# Mutating a minibinder against an anti-sigma factor antagonist

The target is the anti-sigma factor antagonist of Actinoplanes aureus.

Target sequence: MPAGIGATAIATVTEDRSDVAVLHLRGELDADTAPQLQATLSQLLERPVPRIVVDLTALKFCDSVGLSALITSRQVILARGGWLRLAGANPFLAALLDTVGLSTYFPTFPSVAAALDA

Starting binder: SEEKEKLRKKAIEVGEEIVELIEKIADEETPKEVKEKFKEIKEDPKNLELYREIYQMFLFTLADALKKGVSEEVKELAKKLNKYMELLFELSQ

This is the structural model for those sequences.
């Protein structure tokens, strides 16, 4: 069956060993693309102790819908003893997180490898 | 500066629209807390941290609304939050 999701897919998941998911985001995270992210996060949050690296390396933009999804996912994850780490934000996204007061709310790392080694 | 004052006035205006919309959409939200924080902004409008704090409260409200479904009112809330975020970004320059 041919895939219905092409180069515009916003979220894909890879596993790092058996206990960490790397959520790769790409393109722009907004109201049009957020349902895909929310569905993916909901699946990851079914884990008893979710441990997630959100890879922002290919993400160009994130609006309030995207930020809202990340904030609320973090609350669920922390309540279960897991963690959510952001990796690879470009300078614009880093400035945006700082501007809205979220740069200390999320542990941030320069790369996925750094976030996995933390 | 006069440019910053214009931005603050616009941010307050958009914030008022957001609070009104929240009251229509999410009766079980903590609208009292949102209104109280917004009152603090009006009394201390140069304190940028208050604008950041209320933005975060708005984000939680949007998240709860999205869990219930995407209505035209929820889409409008998201648009207003994005406008507020843009103003906050300009204020932070």
């Amino acid at each position: 069956m041919p895939a219905g999701i092409g180069a515009t897919a916003i979220a894909t998941v890879t596993e790092d060993r058996s206990d960490v998911a790397v959520l790769h985001l790409r393109g722009e995270l907004d109201a049009d693309t957020a349902p895909q992210l929310q569905a993916t996060l909901s699946q990851l949050l079914e884990r008893p102790v979710p441990r997630i690296v959100v890879d922002l390396t290919a993400l160009k933009f994130c609006d309030s819908v995207g930020l809202s999804a990340l904030i609320t996912s973090r609350q669920v994850i922390l309540a279960r003893g897991g963690w959510l780490r952001l990796a690879g934000a470009n300078p614009f996204l880093a400035a945006l997180l700082d501007t809205v007061g979220l740069s200390t709310y999320f542990p941030t790392f320069p790369s996925v490898a750094a976030a996995l080694d933390a | 500066s006069e440019e910053k004052e214009k931005l603050r006035k616009k941010a307050i205006e958009v914030g008022e629209e957001i609070v009104e919309l929240i009251e229509k959409i999410a009766d079980e939200e903590t609208p009292k807390e949102v209104k109280e924080k917004f009152k603090e902004i009006k009394e201390d409008p140069k304190n940028l941290e208050l604008y950041r704090e209320i933005y975060q409260m708005f984000l939680f409200t949007l998240a709860d609304a999205l869990k219930k479904g995407v209505s035209e009112e929820v889409k409008e809330l998201a648009k207003k939050l994005n406008k507020y975020m843009e103003l906050l970004f300009e204020l932070s320059q």

All structures and binding outcomes here are computed rather than measured.

## A to K at position 63, M to L at 85

This mutant is predicted to bind far more loosely than the parent, here the starting binder. The parent's A63 (helix 3) nestles against target S68 and T72, and its M85 (helix 4) against target D63 and L96. The mutant has no reliable docking. Lysine may be too bulky here, though neither mutation is tested alone.

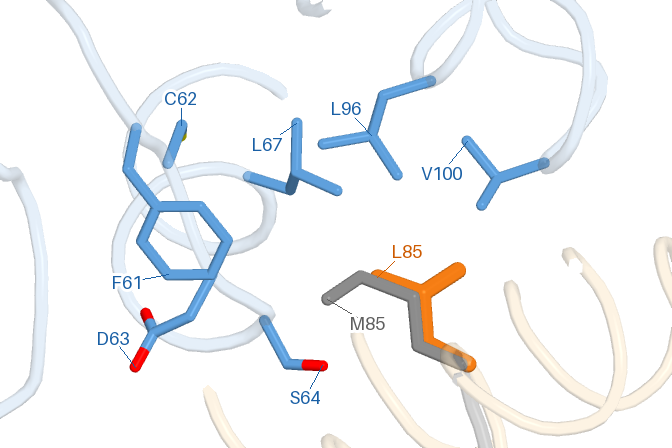
M to L at position 85, overlaid on the parent's pose near target D63 and L96, with the old side chain gray, the new orange and target residues blue. Each close-up shows one of several predicted models, with close polar atoms joined by dashes; only those that persist from model to model count as bonds in the text.

## R to T at position 52, M to V at 85, L to H at 88

The predicted binding call is a loss, so the parent stays. Threonine lacks binder R52's hydrogen bond to the target's T99 backbone, valine trades target D63 and L96 for F92, and histidine leaves target V100. The binder shifts, plausibly because shorter or more polar side chains cover this largely hydrophobic patch poorly.

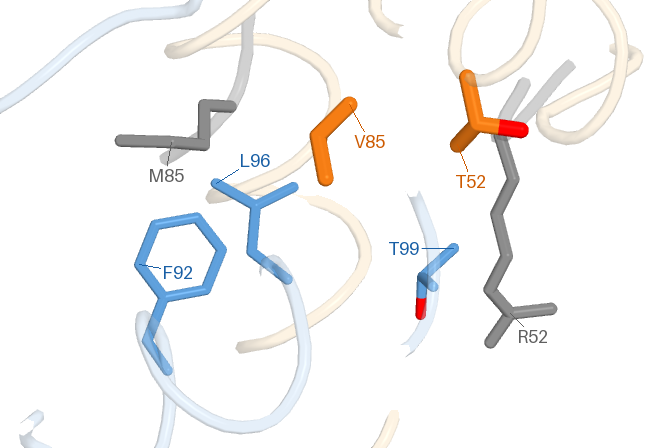
M to V at position 85 and R to T at 52 near target F92, L96 and T99, with the parent overlaid on the new pose.

## K to Q at position 67, E to N at 90

With these mutations the binder is expected to bind better, and this mutant becomes the parent. On helix 3, neutral Q67 rests against target T72, where lysine makes no lasting contact. Position 90 on helix 4 engages the target in neither form. The new contact may help, but the pair shares the credit.

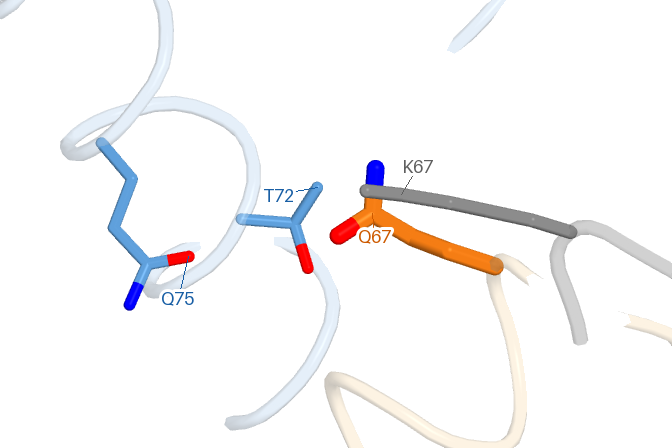
K to Q at position 67, near target T72 and Q75.

## L to M at position 59

Predicted affinity falls steeply, and leucine stays. Both residues reach from helix 3 to target S64, L67, S68 and I71, although binder L81 loses its packing against target S64. The contacts hardly explain so large a drop; perhaps a branched side chain fits better than flexible methionine.

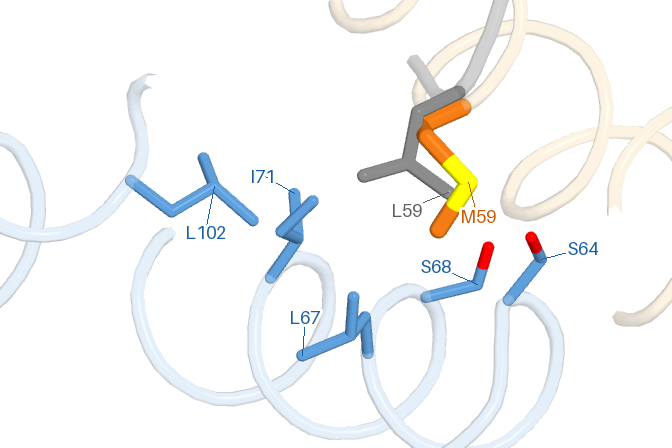
L to M at position 59, among target S64, L67, S68 and I71.

## A to G at position 63

The modelled complex stays about as strong, and alanine is kept. Its methyl group sits against target S68, whereas glycine only grazes target S68 and T72. Smallness may matter more here than the methyl itself.

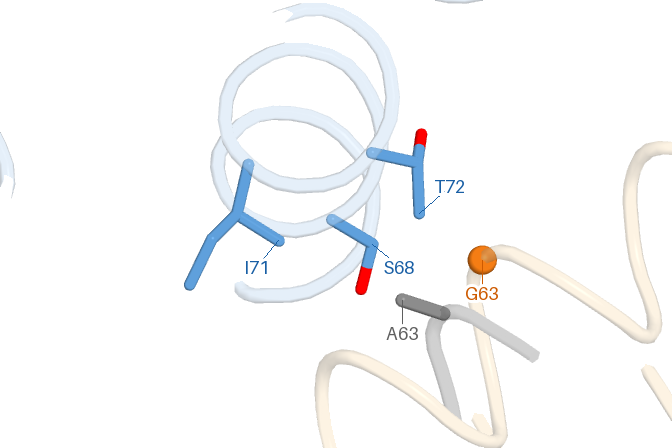
A to G at position 63, near target S68, I71 and T72.

## Q to E at position 56, A to E at 63, F to D at 89

This mutant is predicted to be far looser and is dropped, with no dependable bound structure. In the parent, Q56 hydrogen-bonds to the target backbone at V100 and G101, A63 meets target S68, and F89 covers target F92, A95, L96 and T99. Burying carboxylates on these uncharged surfaces is probably costly.

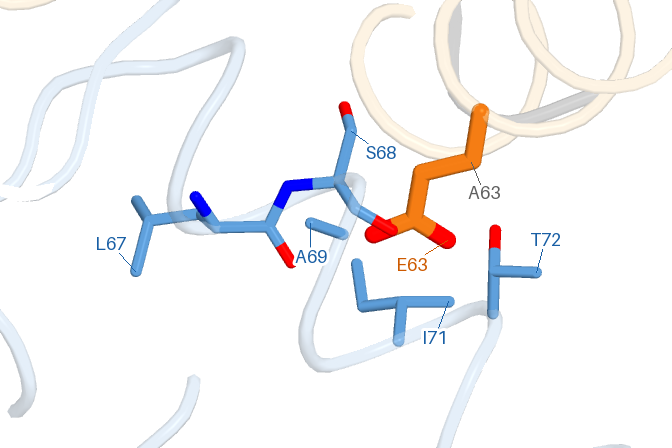
A to E at position 63, overlaid on the parent's pose near target S68, I71 and T72.

## L to K at position 66

The computed call is essentially no change, so leucine remains. From helix 3 it brushes target V65 and S68, while lysine hydrogen-bonds to the V65 backbone and to S68. The new bonds may only repay the cost of drawing a charge out of water.

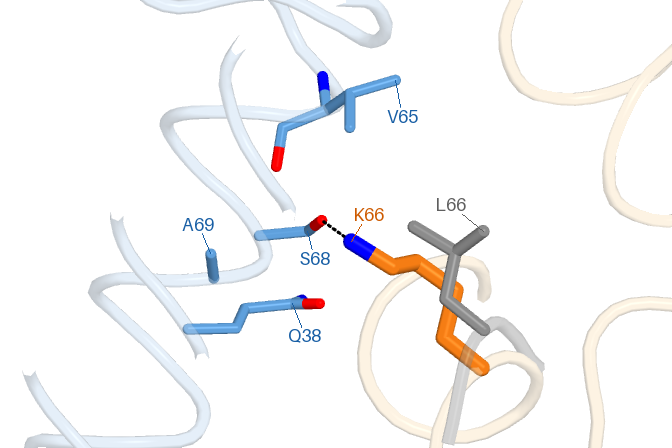
L to K at position 66, near target V65 and S68.

## A to G at position 78

With glycine here, the binder is predicted to bind better, giving a new parent. On helix 4, alanine skims target V65, and glycine skims both S64 and V65. Elsewhere, binder A63 gains contact with target I71 and T72, and binder L66 with target S68, while binder R52, L62 and M85 each lose some packing. Removing the methyl may let the helices settle differently.

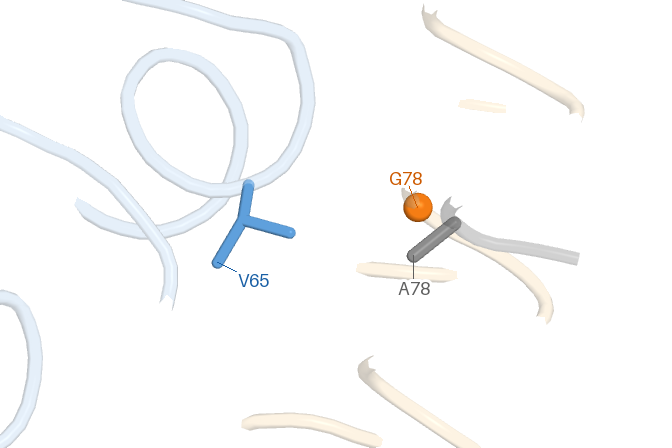
A to G at position 78, beside target V65.

## P to K at position 45, L to M at 81

Predicted affinity decreases, and the parent stands. Loop position 45 has no stable target contact either way, and M81 on helix 4 keeps leucine's packing and backbone hydrogen bond with target S64. Binder V70 loses target A31, but the contacts do not show which mutation is responsible.

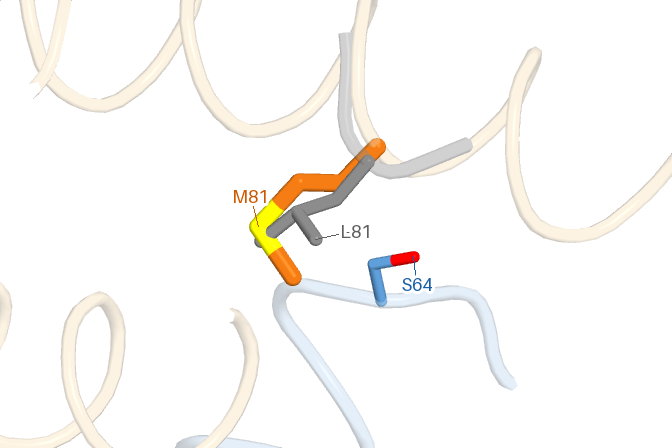
L to M at position 81, beside target S64.

## E to D at position 5

The modelled complex holds about as before, and the mutation is not kept. Neither acid, on helix 1, engages the target.

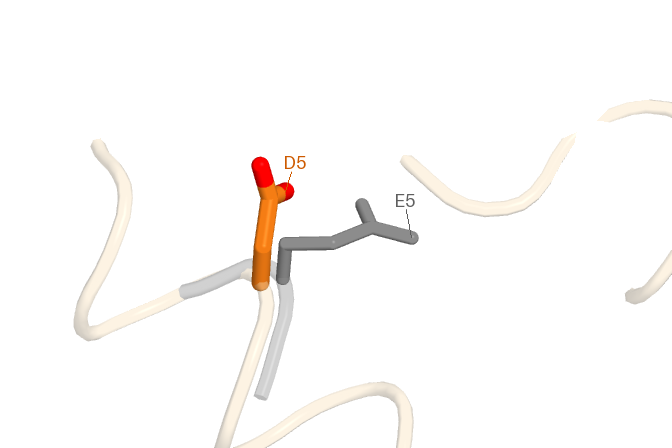
E to D at position 5, with no target residue close enough to draw.

## L to I at position 59, M to L at 85, L to M at 88

Predicted binding is barely distinguishable from that of the parent, which stays. Binder I59 keeps target S64, L67, S68 and I71, binder L85 keeps target L96, and binder M88 moves from target V100 to T99. All remain hydrophobic, and tolerance of isoleucine fits a preference for branching at 59.

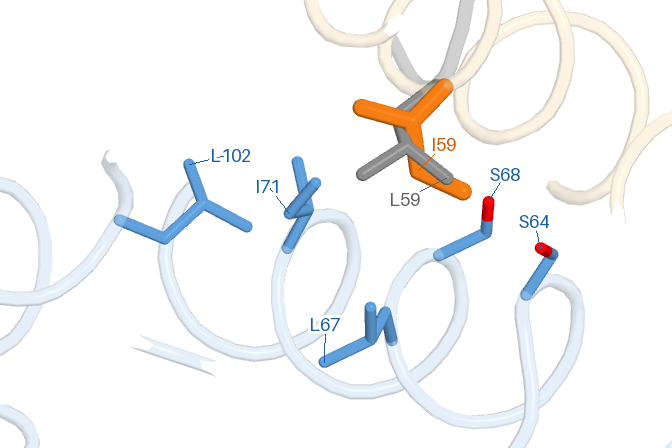
L to I at position 59, among target S64, L67, S68 and I71.

## E to K at position 43, I to L at 54, Q to N at 67

The predicted call is no real change, and none is carried forward. Positions 43 (helix 2) and 54 (helix 3) make no persistent target contact. The shorter N67 only grazes target T72 and Q75, suggesting that glutamine's packing against T72 is dispensable.

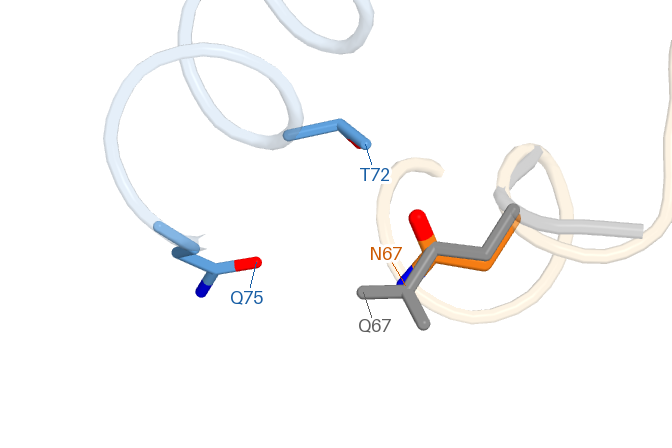
Q to N at position 67, near target T72 and Q75.

## L to E at position 66, F to W at 89

This mutant is expected to bind about equally well and is set aside. In this parent, F89 reaches only target T99; the larger tryptophan adds A95 and L96. Glutamate hydrogen-bonds to target S68 but gives up leucine's packing against S68 and A69. A gain and a loss may be cancelling.

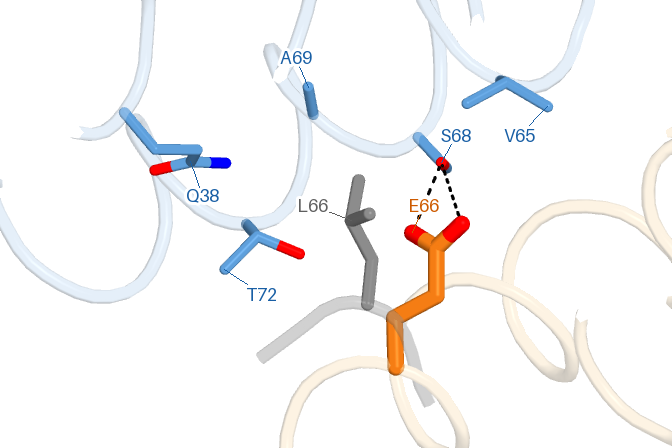
L to E at position 66, near target Q38, S68 and A69.

## Q to K at position 67

Predicted affinity roughly matches the parent's, and glutamine stays. The restored lysine merely brushes target T72 and Q75. In this background at least, glutamine's contact with T72 seems to add little, which cautions against crediting it with the earlier gain.

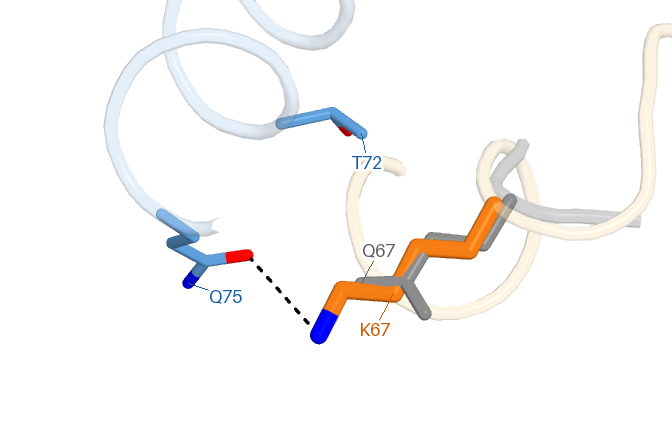
Q to K at position 67, near target T72 and Q75.

## L to Q at position 62, L to V at 66

Owing to these helix 3 mutations, the modelled complex weakens greatly, so both leucines stay. Glutamine loses target V65 and scarcely reaches S68, while valine moves from target S68 and A69 to A34 and Q38. The binder shifts, and its Q56 and L59 lose hydrogen bonds. The leucines probably help seat the helix through hydrophobic packing.

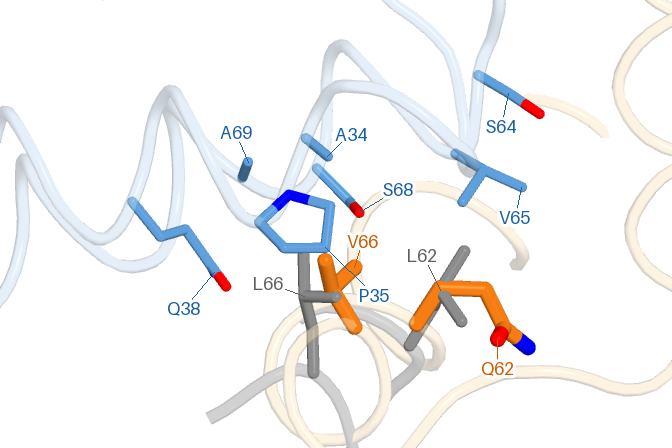
L to V at position 66 and L to Q at 62, near target A34, Q38, V65 and S68.

## L to M at position 81, M to L at 85, F to W at 89

This helix 4 mutant is predicted to bind more tightly than the parent and is kept. Binder M81 and L85 retain target S64 and L96 respectively, while W89 extends from target T99 across F92, A95 and L96. The broad indole ring plausibly suits this hydrophobic patch. Yet each mutation also appears in a mutant that does not improve, so the benefit may depend on the combination.

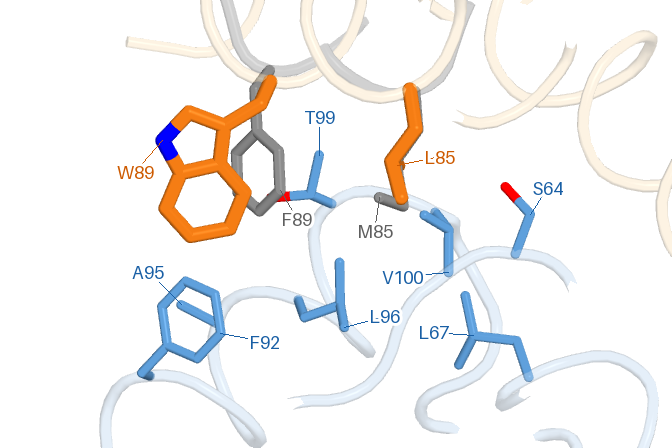
F to W at position 89 and M to L at 85, near target F92, A95, L96 and T99.

## What this target wants from a binder

The best design carries Q67, G78, M81, L85, W89 and N90, and is predicted to bind far better than the start.

Final binder: SEEKEKLRKKAIEVGEEIVELIEKIADEETPKEVKEKFKEIKEDPKNLELYREIYQMFLFTLADALQKGVSEEVKELGKKMNKYLELLWNLSQ

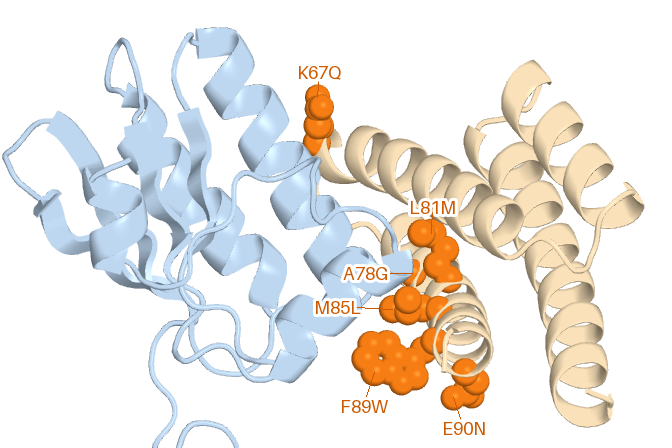
The final complex, target pale blue and binder pale orange, with side chains that differ from the start as orange spheres.

Binder helices 3 and 4 carry the interface. Against the target helix running through S64 to T72, the predictions favor a branched hydrophobic residue at binder position 59, leucine at 62, a small residue at 63 and glycine at 78. Position 66 accepts leucine or a long polar side chain. For the target patch from F92 to V100, they favor hydrophobic residues at 85 and 88 and a large aromatic at 89, best as W89 together with M81 and L85.

The best model also keeps hydrogen bonds from binder R52 and Q56 to the target backbone at T99 to G101, and from binder Y55 and N82 to target S64, with N82 also bonding to target D63. Binder F60 and V70 add packing, though they, like Y55 and N82, are never mutated.

The predictions disfavor methionine at binder position 59. From combined mutations only, they also warn against large charged residues at 63, acids at 56 and 89, a shortened 52, polar residues at 62 and 88, and valine at 66 or 85.